# Mutating a minibinder against a Marinomonas ABM domain-containing protein

Target, an ABM domain-containing protein from unclassified Marinomonas: MSNPVTILAPIKLAQGVTEAELLVASDTFQKEFVDHEACILRRELVKKSDTEYLDIVQFSDEQSVYQIMEKEQNHPVCQAFFALMSFSEEELASPLPIYQSLTTHTA

Starting binder: NRIEGFDPKSPEDHKEVFRRLKKYIKSLVKADDADNFQEKIKKFLVDLLGDNAKYFLSGYQLFLLGKLYDRLKEEYKAANQ

A model of the two together, with the target as the first chain:
């Protein structure tokens, strides 16, 4: 039995970064990092506005989230993806938005 | 001073940890000390939170804390011209 969780990771683009650049970097991140991680069950990048996106990522369990977070440290592909983003101190001062995944329906 | 009883879902607890972390980063900026920055941040957080440090040690958060150091260094230089 698993207790899957879903992370809602906000993305704000850094000054001068385009959506096209984000999508290329997202594809690289998927292929070079995410696809190799069996504990990452589902990922969807969605758009809120021209500068605000949300990366929705489902993990096998909460411990997997922290294991992936540790693997991202000093990972060149992950760092290249992060470099496209602006940050706020509010983001650094806030809990990670982790949700228990209750059920998933697919068409 | 170690934080006892940290609640990973509490916005207030996260804000207090960040307040202490930012103060520490400011001290590194004033000392012009970027050597082994991520290891210093990890040690500070482990000393502050013990096992609860894991909630603050993502690769993304460590990357952003490096950016915060750079921003605070520019602010410090501007304020001391």
């Amino acid at each position: 039995m698993s207790n899957p969780v879903t992370i809602l990771a906000p993305i704000k683009l850094a000054q001068g970064v385009t959506e096209a650049e984000l999508l290329v970097a997202s594809d690289t991140f998927q292929k070079e990092f995410v696809d190799h991680e069996a504990c990452i069950l589902r990922r969807e990048l969605v758009k809120k506005s021209d500068t605000e996106y949300l990366d929705i990522v489902q993990f096998s369990d909460e411990q997997s989230v922290y294991q992936i977070m540790e693997k991202e440290q000093n990972h060149p592909v992950c760092q290249a993806f992060f470099a496209l983003m602006s940050f706020s101190e509010e983001e650094l001062a806030s809990p990670l938005p982790i949700y228990q995944s209750l059920t998933t329906h697919t068409a | 001073n170690r934080i006892e009883g940290f609640d990973p879902k509490s916005p207030e607890d996260h804000k207090e940890v960040f307040r202490r972390l930012k103060k520490y980063i400011k001290s590194l900026v004033k000392a012009d000390d970027a050597d082994n920055f991520q290891e210093k941040i990890k040690k500070f957080l482990v000393d502050l939170l013990g096992d609860n440090a894991k909630y603050f040690l993502s690769g993304y958060q460590l990357f952003l804390l490096g950016k915060l150091y750079d921003r605070l260094k520019e602010e410090y230089k501007a304020a001391n011209q």

The structures and binding effects below may be plausible, but all are computed and none is measured.

## 1. K15L+K42R+K67L

On the binder, K15 in helix 1 grazes target A93, K42 in helix 2 hydrogen-bonds to target Q73, and K67 in helix 4 rests on target F87. Swapping in K15L+K42R+K67L is predicted to leave an equally good binder. Each replacement keeps its partner, although binder Y60 stops packing against target E91. Arginine can presumably donate the same hydrogen bond, while leucine stands in for lysine's aliphatic stem. The starting design remains the template.

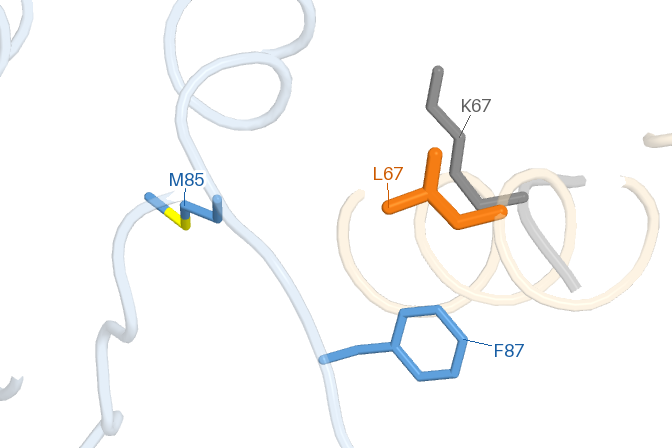
K67L beside target M85 and F87, with the old side chain gray, the new one orange and target residues blue. These views use one predicted model apiece and draw its polar contacts as dashes; a bond that most other predictions lack is treated as absent in the text.

## 2. L65V

Binder L65, in helix 4, lies against target L92. As a variant of the template, L65V is expected to bind about as well. Valine still reaches L92, so a smaller hydrophobe seems sufficient. Elsewhere, binder L64 gains packing on target E91 and binder K22 loses it on target E89. The mutation is not kept.

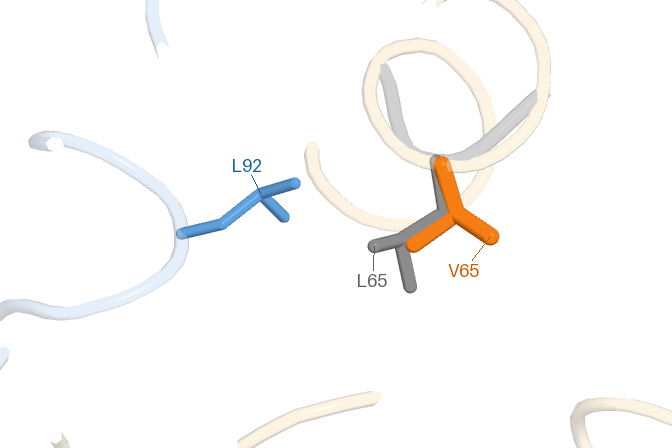
L65V with target L92.

## 3. P11F+L64I+L65K

Binder P11, in helix 1, brushes target A93 and P95. In helix 4, L64 contacts target F87 and L92, and L65 shares L92. Once P11F+L64I+L65K is made, the binder is predicted to grip far more loosely than the template. The complex cannot be modelled reliably, so there are no new contacts to read. A charge beside hydrophobic L92 is one suspect, but the added bulk at 11 or the branching at 64 could also be responsible. The template stands.

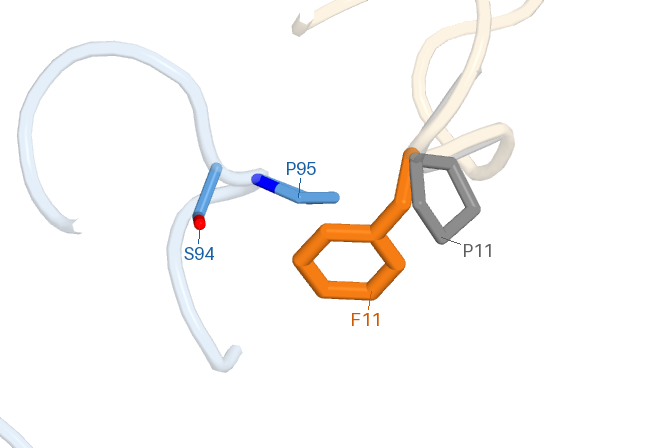
P11F, laid onto the earlier design's pose, with target S94 and P95.

## 4. Q61R

Binder Q61, in helix 4, makes only glancing contact with target M69 and L92. The computed binding of Q61R is stronger than the template's. Arginine hydrogen-bonds to the backbone of target L92 and S94, and its length and guanidinium donors probably suit carbonyls that glutamine leaves unused. Binder K9 also gains a salt bridge to target E62, and binder K67 a hydrogen bond to the target M85 backbone. Binder L57 loses its backbone bond to target Q73, and L65 eases off target L92. This mutant becomes the template.

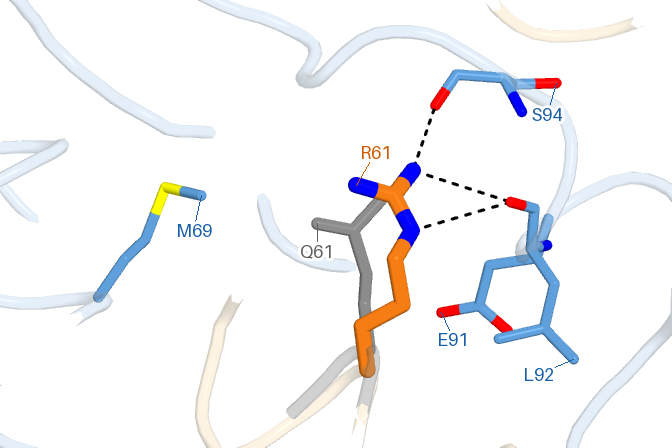
Q61R among target M69, E91, L92 and S94.

## 5. S10D+Y55S+R71Y

The binder's loop residue S10 skims target P95, Y55 in helix 3 leans on target Y66, and R71 in helix 4 lies on target F87. Introducing S10D+Y55S+R71Y is predicted to weaken binding. All three contacts survive, but binder R61 loses its bond to the target L92 backbone and binder L68 leaves target E89. Serine may cover Y66 less well than a larger side chain, though its effect cannot be separated from the others. None is retained.

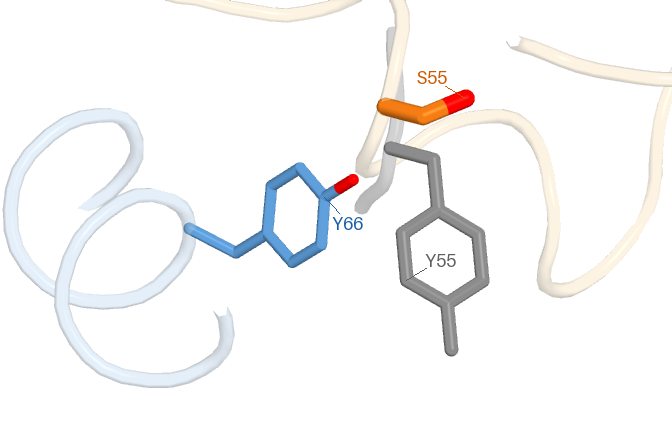
Y55S with target Y66.

## 6. G59R

Binder G59, at the start of helix 4, makes a backbone-to-backbone hydrogen bond with target M69. G59R is modelled as a much weaker binder than the template. Arginine packs against target E70 and Q73 and forms a salt bridge with E70, but the backbone bond is gone. Binder Y60 also loses its packing on target M85 and E91, and binder P11 on target P95. Glycine probably permits a close approach that a side chain obstructs, and it stays.

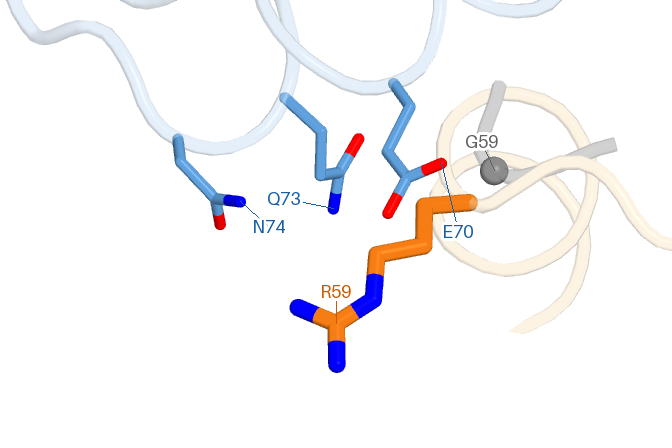
G59R with target E70, Q73 and N74, the old binder laid onto the new pose.

## 7. K42M+L57V+R61A

Binder K42 hydrogen-bonds to target Q73, loop residue L57 lightly touches target M69 and Q73, and R61 bonds to the backbone of target L92 and S94. With K42M+L57V+R61A, the expected grip is far looser than the template's. V57 makes a backbone bond to Q73, but M42 only grazes that residue and A61 hardly reaches L92. Removing the side-chain donors is the likely cost, consistent with the benefit of Q61R alone. The template is unchanged.

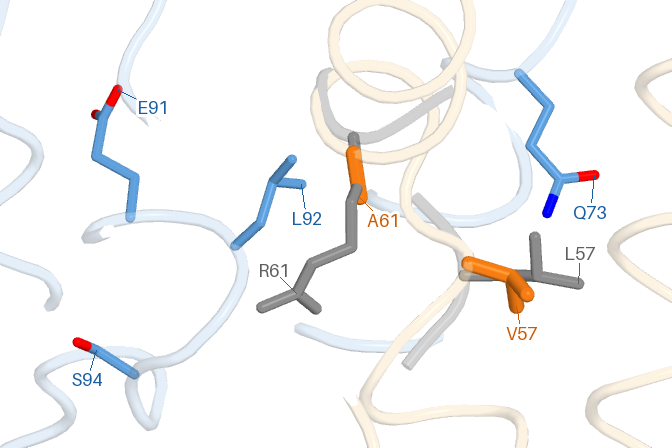
R61A and L57V with target Q73, E91, L92 and S94.

## 8. K15D+L62H+F63S

Binder K15 sits at the edge of target A93. In helix 4, L62 packs against target Q73, and F63 covers target Q79, F82 and A83. Predicted binding for K15D+L62H+F63S falls far below the template's. D15 gains a backbone bond to A93, but H62 largely withdraws from Q73, S63 keeps only F82, and binder K42 loses its bond to Q73. Making two hydrophobic positions polar plausibly does the damage, though neither is tested alone. The mutant is dropped.

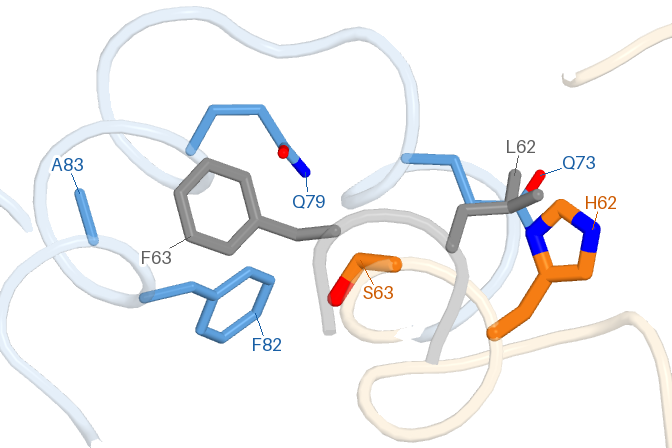
F63S and L62H with target Q73, Q79, F82 and A83.

## 9. H14Q

Binder H14, in helix 1, nestles against target S94 and P95. Swapping in H14Q is predicted to leave a much weaker binder. Glutamine holds on to P95 alone. Binder Y60 loses its hydrogen bond and packing with target E91, and binder K9 its salt bridge, despite small gains elsewhere. The compact, polar imidazole may fit this loop in a way that a flexible amide cannot. H14 stays.

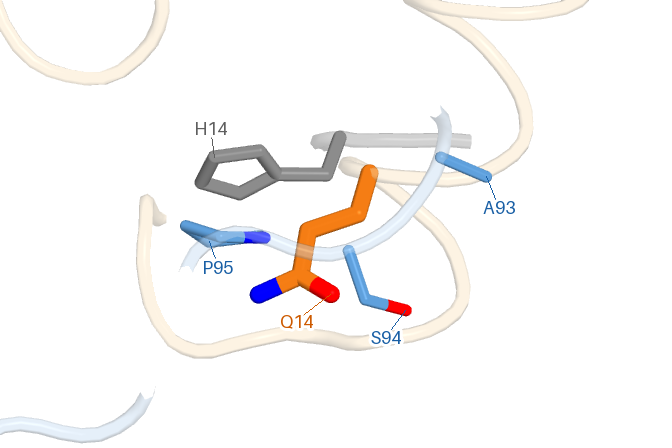
H14Q with target A93, S94 and P95.

## 10. K9D+P11I+K42L

The binder's loop residue K9 pairs with target E62, P11 rests on target P95, and K42 hydrogen-bonds to target Q73. As a variant of the template, K9D+P11I+K42L is expected to bind far more weakly. I11 still meets P95, but neither D9 nor L42 finds a stable partner. Aspartate may be repelled by E62, and leucine cannot replace lysine as a donor, although the individual costs are unknown. Nothing is carried forward.

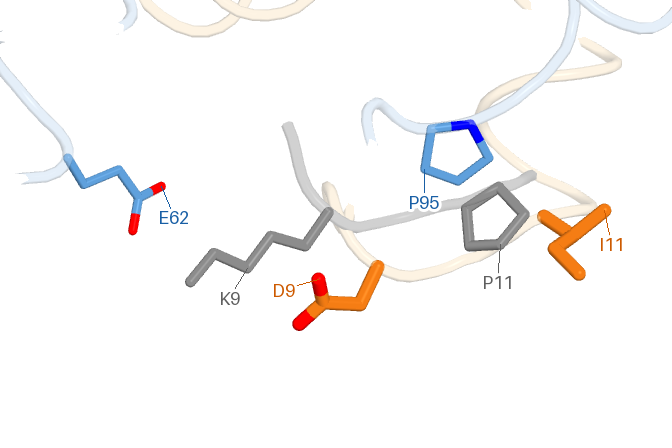
P11I and K9D with target E62 and P95.

## 11. P8I+L64M+L65F

The binder's loop residue P8 grazes target Y66 and P95, L64 contacts target F87 and L92, and L65 now only brushes L92. Once P8I+L64M+L65F is made, the binder is predicted to grip more tightly than the template. M64 keeps both partners and extends to target F82 and M85, while F65 and binder R61 settle against L92. I8 stays peripheral, and binder K9 loses its salt bridge, which therefore looks dispensable. Fuller coverage of the hydrophobic patch is the likely gain. This is the new template.

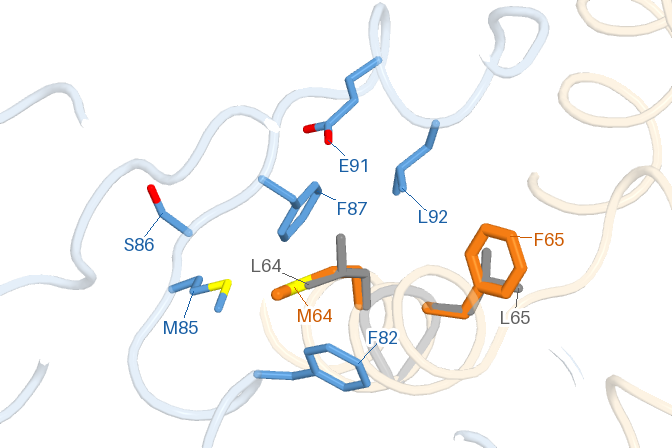
L64M and L65F with target F82, M85, S86, F87, E91 and L92.

## 12. M64L

Binder M64 sits among target F82, M85, F87 and L92. For the reversion M64L, computed binding is far weaker than the template's. Leucine keeps F87 and L92 but gives up F82 and M85, with no other contact changes. This isolates position 64, where methionine's long, unbranched chain apparently reaches surface that leucine cannot. M64 is kept.

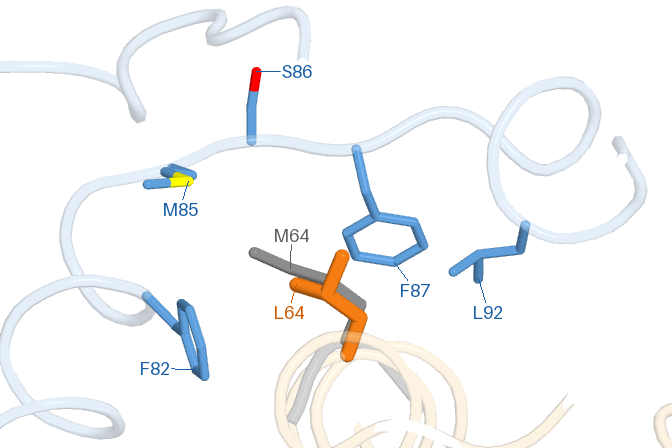
M64L with target F82, M85, S86, F87 and L92.

## 13. H14N+K54H+G59D

Binder H14 lies on target S94 and P95, K54 in helix 3 skims target Y66 and M69, and G59 bonds to the M69 backbone. Introducing H14N+K54H+G59D is predicted to weaken binding greatly. N14 keeps both partners and H54 packs on Y66. D59 contacts target E72, Q73 and F82 and hydrogen-bonds to the backbone of target Q73 and N74, but the M69 bond disappears. Since arginine also loses that bond, having a side chain at 59 may matter more than its charge, though H14N could contribute too. The template stands.

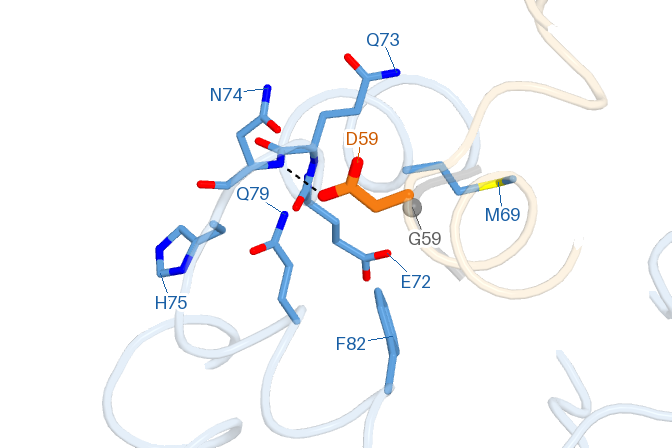
G59D with target M69, E72, Q73, N74, H75, Q79 and F82.

## 14. Y55L+F56V+F63V

In binder helix 3, Y55 leans on target Y66 and F56 just reaches target L92. In helix 4, F63 spans target Q79, F82 and A83. Y55L+F56V+F63V is modelled as a stronger binder than the template. L55 keeps Y66, V56 grazes target M69, and V63 retains Q79 and F82. Binder Q38 gains a hydrogen bond to Q79 and M64 adds target S86, while binder L68 leaves target E89. Smaller hydrophobes may let the helices seat better, but no single mutation can be credited. All three enter the template.

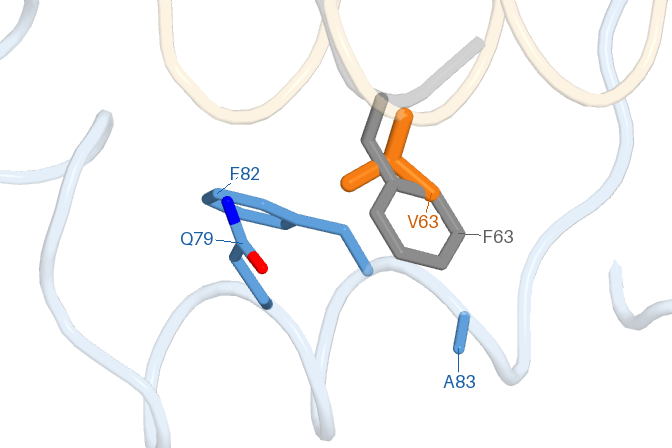
F63V with target Q79, F82 and A83.

## 15. R71M

Binder R71 lies against target F87. With R71M, the binder is expected to grip about as tightly as the template. Methionine makes the same contact and nothing else shifts, suggesting that arginine contributes through its aliphatic stem more than its charge. R71 remains.

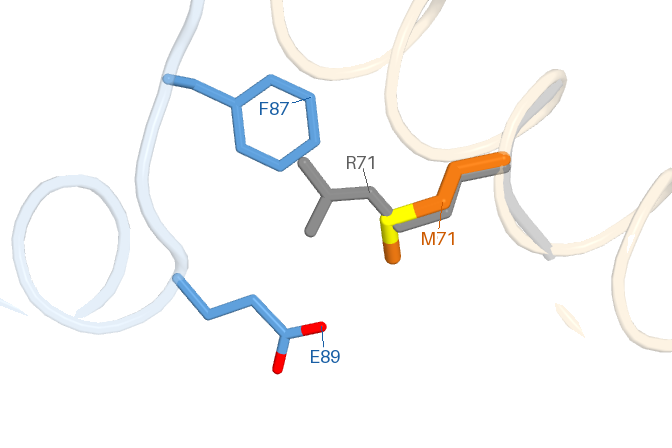
R71M with target F87 and E89.

## 16. H14F+R61Y+V63Y

Binder H14 contacts target S94 and P95, R61 hydrogen-bonds to the S94 backbone, and V63 meets target Q79 and F82. Predicted binding for H14F+R61Y+V63Y is far weaker than the template's. F14 keeps its partners, Y61 trades the hydrogen bond for packing on target L92, and Y63 adds target A83. Meanwhile, binder K15 loses a backbone bond to target A93, and binder Q38 and K42 lose target Q79 and Q73, respectively. The larger rings may displace polar contacts, though their effects are not separable. The mutant is discarded.

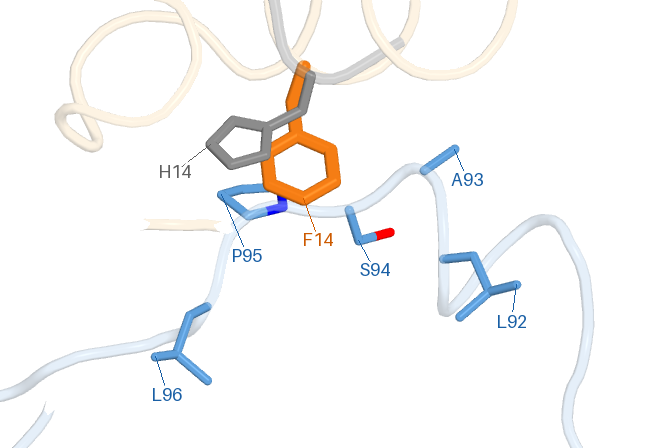
H14F with target L92, A93, S94, P95 and L96.

## What the predictions favor

The best design is mutant 14, carrying P8I+Y55L+F56V+Q61R+F63V+L64M+L65F. It has a confidently modelled interface and is predicted to bind far more strongly than the starting design.

Final binder: NRIEGFDIKSPEDHKEVFRRLKKYIKSLVKADDADNFQEKIKKFLVDLLGDNAKLVLSGYRLVMFGKLYDRLKEEYKAANQ

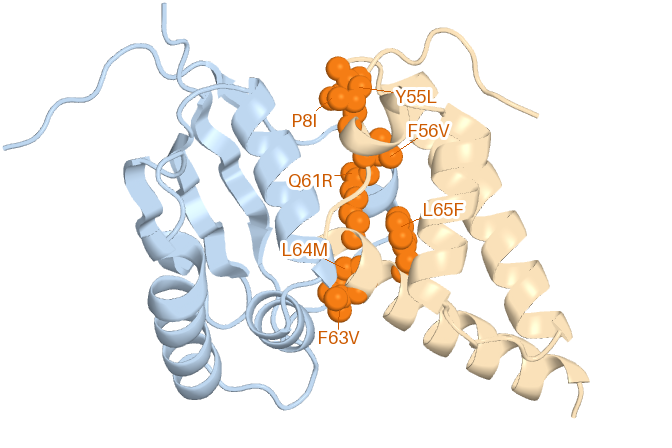
The final complex, with the target pale blue, the binder pale orange and side chains that differ from the start as orange spheres.

The predictions favor a binder whose helix 4 covers target F82, M85, F87 and L92. Single mutations give the clearest guidance: methionine at binder position 64 to fill that patch, arginine at 61 to reach the target backbone around S94, glycine at 59 to approach target M69, and histidine at 14 against target S94 and P95.

Combined mutations suggest, less firmly, modest hydrophobes at binder positions 55, 62 and 63, facing target Y66, Q73 and F82, and lysine or arginine at 42 near Q73. Binder position 65 accepts several hydrophobes, while 67 and 71 appear to need only an aliphatic stretch against target F87. Binder F18, K22 and Y60 contact the target's E89–A93 helix but are never varied.

The changes to avoid are a side chain at binder position 59, leucine at 64, replacing H14 or R61, and probably polar residues at 62, 63 or 65. New contacts alone are a poor guide, since even a fresh salt bridge can accompany much weaker predicted binding.